A site built from helices, with aromatic and aliphatic side chains set among charged and polar ones, asks a binder to cover greasy surface without leaving polar groups stranded. That is the problem a nanobody faces on this YlxR domain-containing protein from Mycoplasmatota. Everything said here about binding, structures and outcomes alike, comes from computed predictions rather than measurements.

The target: MNEKNNYSRKCVVTNKIFPIDELIRFDYNKIENKVTLDLEKNKKGRGCYLLNNQELWTIFFSKKCLNRSFKTNLSSKDYEVLYKELEEVLWRKKQTE

The starting nanobody: EVQLVESGGGLVQPGGSLRLSCAASGRTGDTYSMGWYRQAPGKGRELVAGINSVFDSTGYADSVKGRFTISRDNAKNTLYLQMNSLRPEDTAVYYCAFSRLIPLRIRPSDVNYWGQGTLVTVSS

Structure prediction before any mutation:
Amino acid sequence: MNEKNNYSRKCVVTNKIFPIDELIRFDYNKIENKVTLDLEKNKKGRGCYLLNNQELWTIFFSKKCLNRSFKTNLSSKDYEVLYKELEEVLWRKKQTE
Amino acid sequence: EVQLVESGGGLVQPGGSLRLSCAASGRTGDTYSMGWYRQAPGKGRELVAGINSVFDSTGYADSVKGRFTISRDNAKNTLYLQMNSLRPEDTAVYYCAFSRLIPLRIRPSDVNYWGQGTLVTVSS
């Protein structure tokens, strides 16, 4: 695994450093005050990263980790939108069992 | 630990309805998912419907979408599955499932607690 992975970032839940290809990026657009899921890691806003591990989902969503990271007040509805997008992407990998 | 007790299974004619209940007790916490799985003879357990405690988001297998409705009563700590327009292929043992993870489409091997199962038979 060495394609786009020439850097590392801190996971917002664990505070440990991981290669970028193991992380999920969320993008904060300060002008629009919007957070979106950045699967291609090509958006221009401020980034926050979550290790691609579904056990961390519980902490990430229940503690609203993006609010502190981006210093913004995202609602439960905002998190529901992100959760549904993330579940669609990651769920496919868990169905091969 | 969490204990799950299903009820409401039985014999019903095609086109009929049943409502399954799953009473949860023990240390559930506030963050989890619950769901209904089913197992027909000779097959593995498959997800039927799920709901999580954080968003009350629901999900359904394509085979039951539009016919089955999952719901939860937080005060009673009880999960329900309303099954309408039942068909013979819905015949299975239905299991209540509890997971400490919030994704709904968790593999059966990632479920933390299972109920004992309740048999649903759809036959004329």

Numbering runs sequentially along each chain, not by an antibody scheme. The starting design reaches the target mainly through CDR2 and CDR3. It is the current lead until a mutant outranks it, and each mutant is made from the lead of the moment.

F55Q with L101A ranks lower than the starting design. In the lead, CDR2 Phe55 rests against target Phe61, Tyr79, Glu80 and Tyr83, while CDR3 Leu101 lies on target Gln54 and Glu55. Both substitutions remove nonpolar bulk, but the mutant cannot be placed reliably, and their effects cannot be separated.

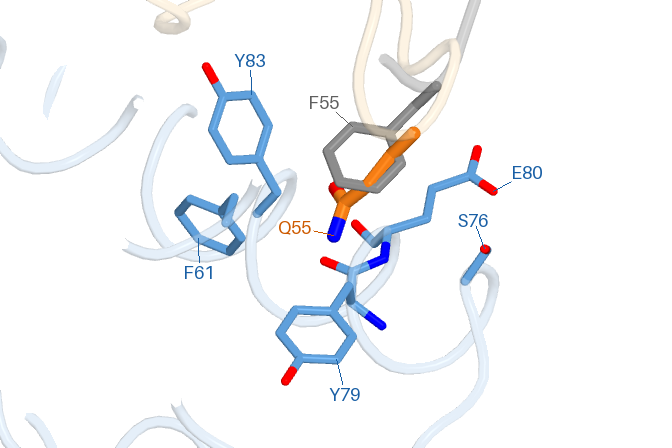
F55Q, with the old side chain in gray, the new one in orange, and target Phe61, Tyr79 and Tyr83 among the residues in blue. Each close-up shows one of several predicted models, with close polar atoms joined by dashes; a bond that most other predictions lack is treated as absent in the text.

Pairing T31I with F55L also ranks lower. CDR1 Thr31, which touches target Thr58, loses its hydroxyl, and binder position 55 loses its ring. No dependable binding geometry emerges.

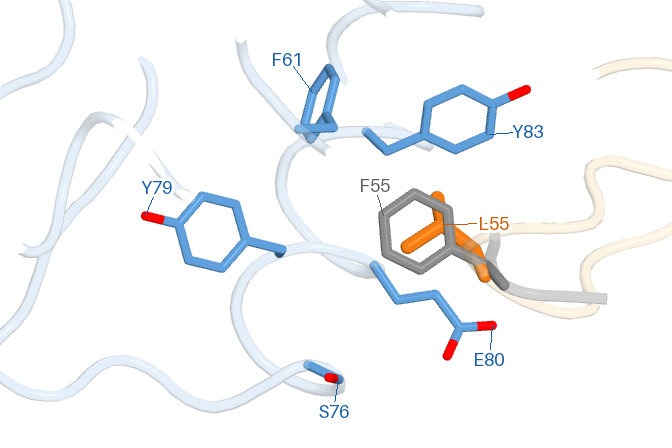
F55L laid onto the earlier design's pose, beside target Phe61, Tyr79 and Tyr83.

The F55L and S109E mutant is predicted to bind worse, again with an uncertain placement. CDR3 Ser109 has no stable target contact in the lead, so suspicion falls on the lost ring.

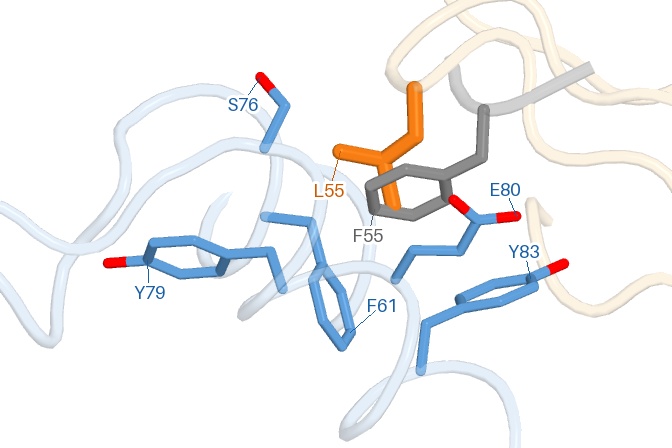
F55L with target Phe61, Tyr79, Glu80 and Tyr83.

P103L leaves the ranking about where it is. CDR3 Pro103 sits against target Gln54 and Trp57, whereas the leucine makes a backbone hydrogen bond to target Tyr83. Binder Leu104 also engages that tyrosine, and binder Ser57 hydrogen-bonds to target Glu80, but binder Ile102 leaves target Trp57 and Phe61. Gains and losses seem to cancel, and the proline stays.

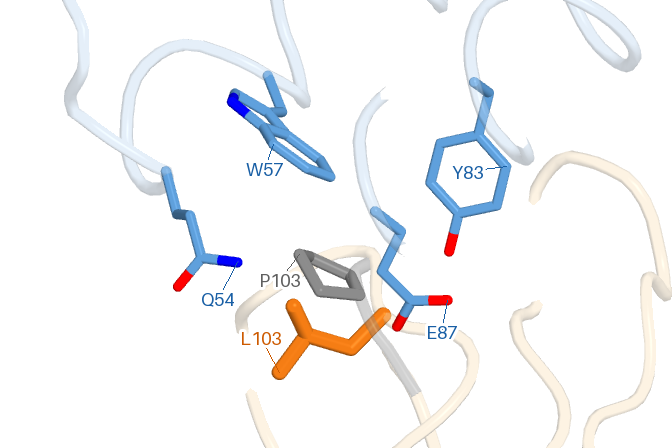
P103L with target Gln54, Trp57, Tyr83 and Glu87.

S109K ranks level with the current lead and is not kept. Neither serine nor lysine holds a target contact here, so the added charge probably has little to act on.

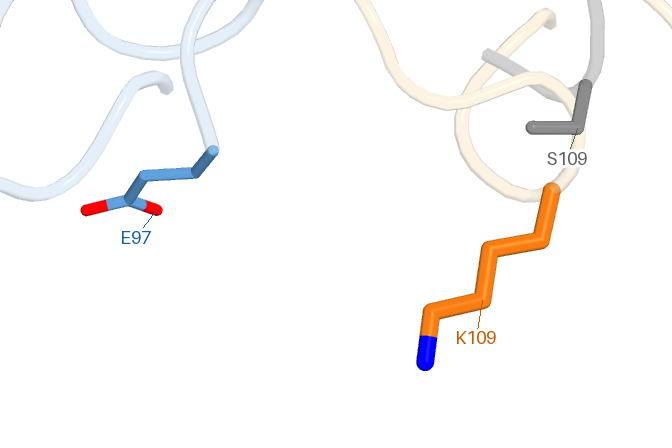
S109K with target Glu97.

Combining S53L and F55L lowers the ranking. CDR2 Ser53 has no consistent contact to lose, while Phe55 again gives up its ring. The modelled complex is too uncertain to show what either leucine does.

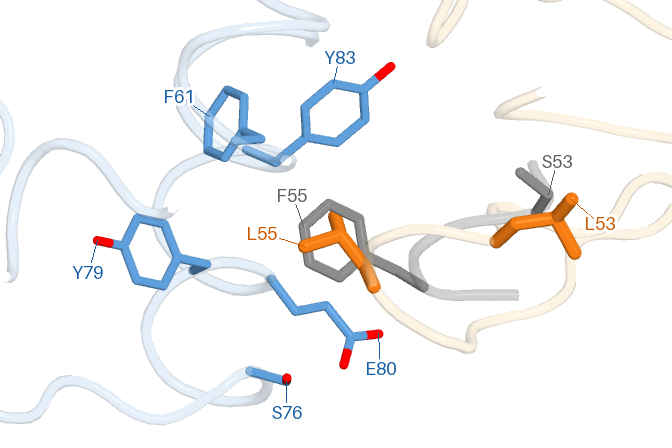
S53L and F55L with target Phe61, Tyr79 and Tyr83.

With F55N and L101R, predicted binding is worse. A small amide and a long cation replace hydrophobic side chains that lie against the target, and the mutant finds no convincing position.

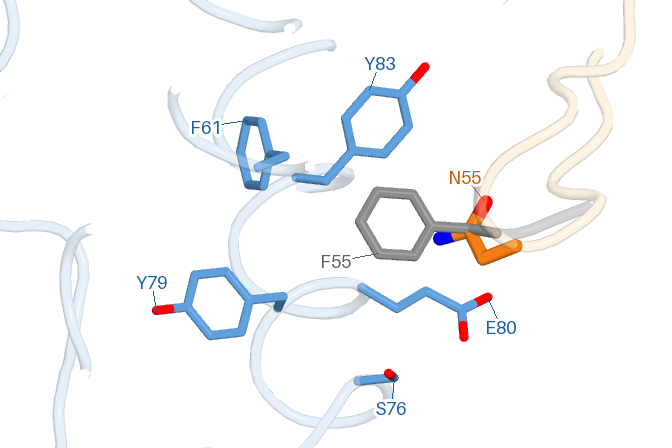
F55N overlaid on the earlier design's pose, with target Phe61, Tyr79 and Tyr83.

F55L on its own ranks lower, and it is enough to make the pose unreliable. Leucine is still hydrophobic, so the target's Phe61, Tyr79 and Tyr83 appear to need something more, probably a broad, flat ring. This could also account for the earlier mutants containing F55L.

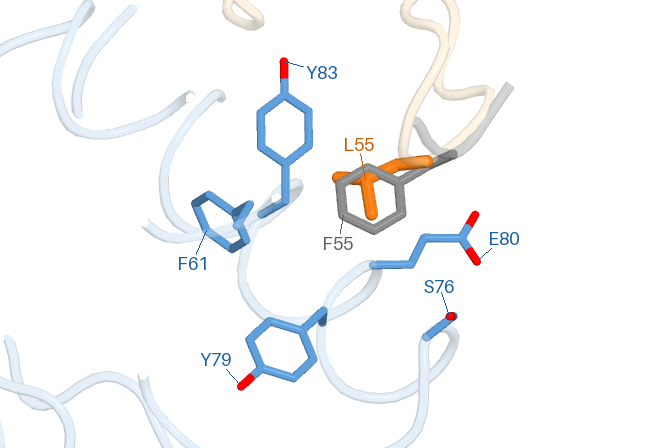
F55L with target Phe61, Ser76, Tyr79, Glu80 and Tyr83.

F55R plus S109K is predicted to bind worse. S109K alone is neutral, which points to the arginine. It could in principle pair with target Glu80, but no trustworthy pose appears, and a charge likely suits the aromatic neighbours poorly.

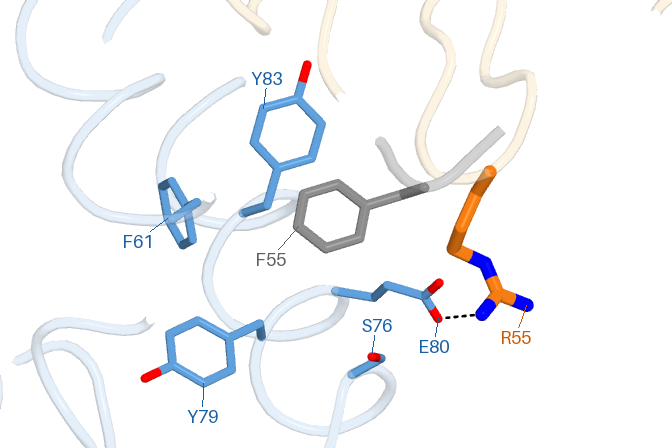
F55R with target Phe61, Tyr79, Glu80 and Tyr83.

D110H makes no real difference to the ranking. Neither residue at this CDR3 position keeps in contact with the target, and the aspartate remains.

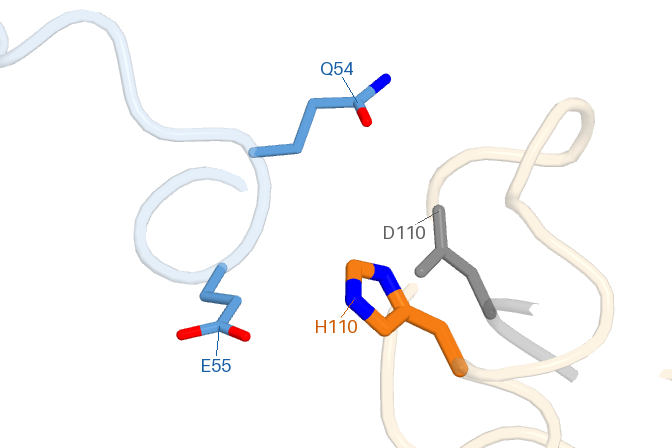
D110H with target Gln54 and Glu55.

L101R together with R107G ranks lower. In CDR3, this replaces the leucine lying on target Gln54 and Glu55 and removes the arginine that forms a salt bridge with target Glu97. Glycine may also loosen the loop. Without a reliable pose, either substitution could be responsible.

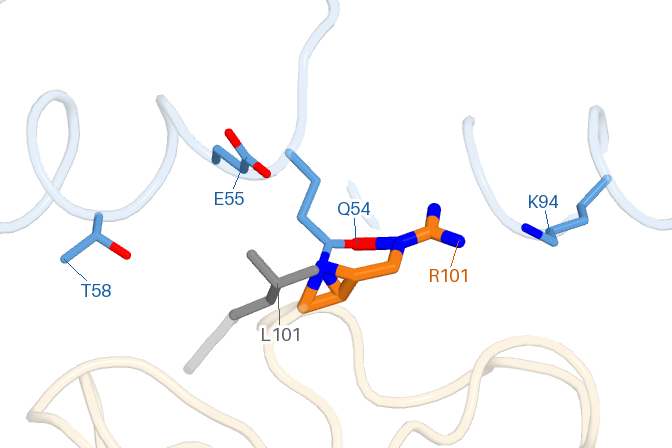
L101R with target Gln54, Glu55, Thr58 and Lys94.

For F55L with I102P, the prediction is worse binding. CDR3 Ile102 contacts target Trp57, Phe61 and Tyr83, and its backbone hydrogen-bonds to that tyrosine. Proline would constrain this backbone, but F55L already unsettles the pose, so its own cost is unknown.

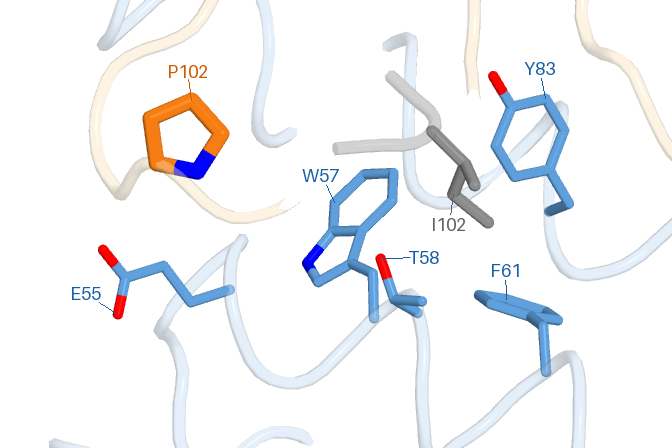
I102P superimposed on the earlier design's pose, with target Trp57, Phe61 and Tyr83.

F55W with P103F ranks far higher and becomes the current lead. Binder Trp55 keeps the phenylalanine's contacts and adds hydrogen bonding to target Ser76, including its backbone; an indole offers both a wide ring and an NH donor. Where the proline meets only target Gln54 and Trp57, binder Phe103 lies against target Trp57, Phe61, Tyr83, Leu86, Glu87 and Leu90, although binder Ile102 lets go of Trp57. Filling this largely hydrophobic patch plausibly helps, but the gain belongs to the pair.

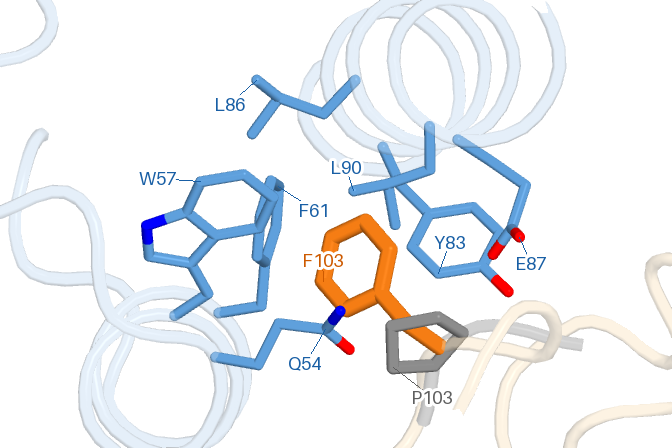
P103F with target Trp57, Phe61, Tyr83, Leu86 and Leu90.

S57T is predicted to bind better and is carried forward. In the lead, CDR2 Ser57 touches target Tyr83. Threonine keeps that contact and reaches target Lys84 too, presumably helped by its extra methyl group. Binder Arg105 also gains a hydrogen bond to the backbone of target Lys93.

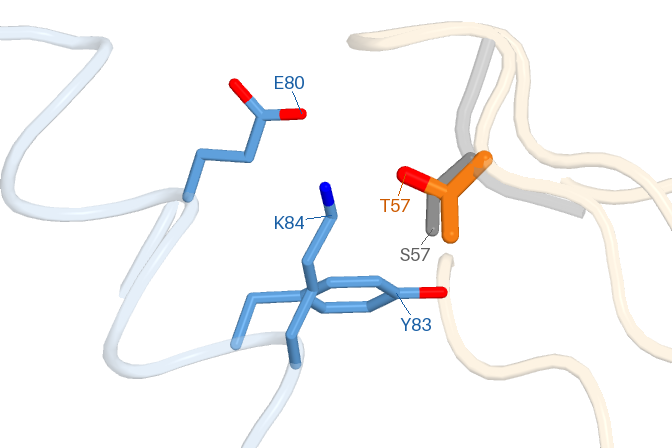
S57T with target Glu80, Tyr83 and Lys84.

L101N ranks higher and takes over as the current lead. The leucine's packing against target Gln54 and Glu55 gives way to a hydrogen bond from asparagine to target Thr58. A small amide seems to suit this polar edge, even though binder Asp110 now sits near the like charge of target Glu55.

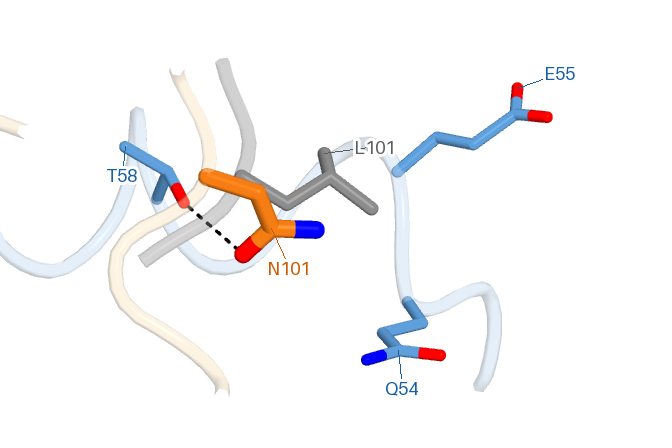
L101N with target Gln54, Glu55 and Thr58.

F103Y ranks far lower and is dropped. The tyrosine touches only target Gln54 and Trp57, losing Phe61, Tyr83, Leu86, Glu87 and Leu90. The hydrogen bonds from binder Asn101 to target Thr58 and from the binder Arg105 backbone to target Gln54 disappear too. Binder Trp55 picks up contact with target Phe61, and the like-charge pairing goes, but these do not compensate. The likely reason is that the hydrophobic patch has no room or partner for a hydroxyl.

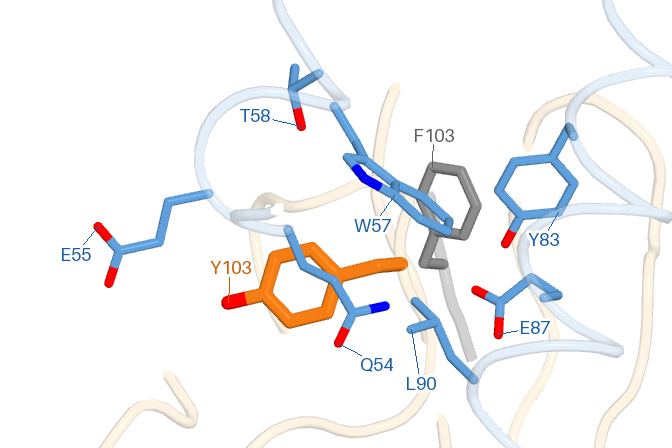
F103Y with target Gln54, Trp57, Tyr83, Glu87 and Leu90.

With I106L, the ranking is essentially unchanged, and the lead stands. CDR3 Ile106 only grazes target Gln54 and Gln95, and leucine just brushes Gln54, so there seems to be little packing at stake.

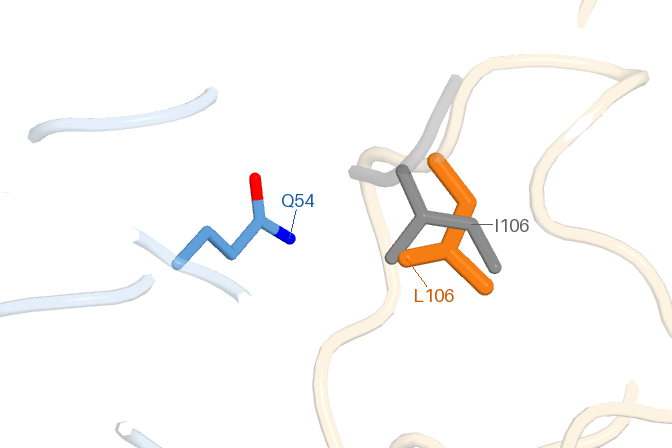
I106L with target Gln54.

The best design overall carries F55W, S57T, L101N and P103F. It ranks far higher than the start, and its interface is modelled with confidence.

Its sequence: EVQLVESGGGLVQPGGSLRLSCAASGRTGDTYSMGWYRQAPGKGRELVAGINSVWDTTGYADSVKGRFTISRDNAKNTLYLQMNSLRPEDTAVYYCAFSRNIFLRIRPSDVNYWGQGTLVTVSS

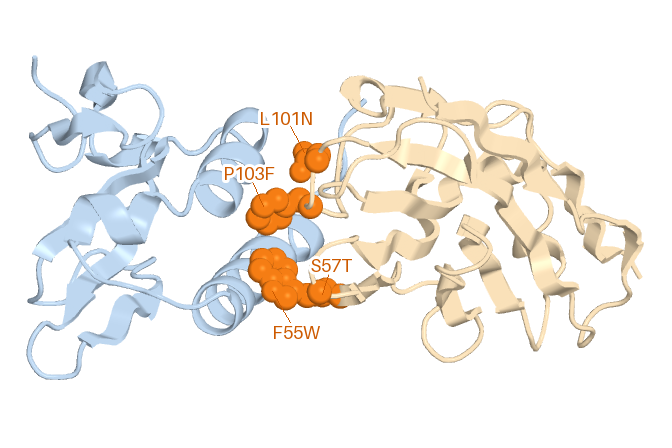
The final complex, with the target in pale blue, the binder in pale orange and the substituted side chains as orange spheres.

For this target, the predictions favor large aromatic side chains at binder positions 55 and 103: tryptophan against target Tyr79, Glu80 and Tyr83 with a hydrogen bond to Ser76, and phenylalanine among target Trp57, Phe61, Leu86 and Leu90. Beside them, they prefer threonine at binder position 57 and asparagine at 101, which bonds to target Thr58.

The favored design also keeps several original residues. Binder Asn52 and Ile102 hold target Tyr83, the binder Leu104 backbone bonds to target Glu87, binder Arg105 hydrogen-bonds to target Leu90, Trp91, Lys93 and Gln95, and framework Leu47 rests on target Trp91. The predictions argue against a nonaromatic residue at binder position 55, even leucine, and against a hydroxyl on the ring at 103. The single substitutions tried at binder positions 106, 109 and 110 offer no predicted gain.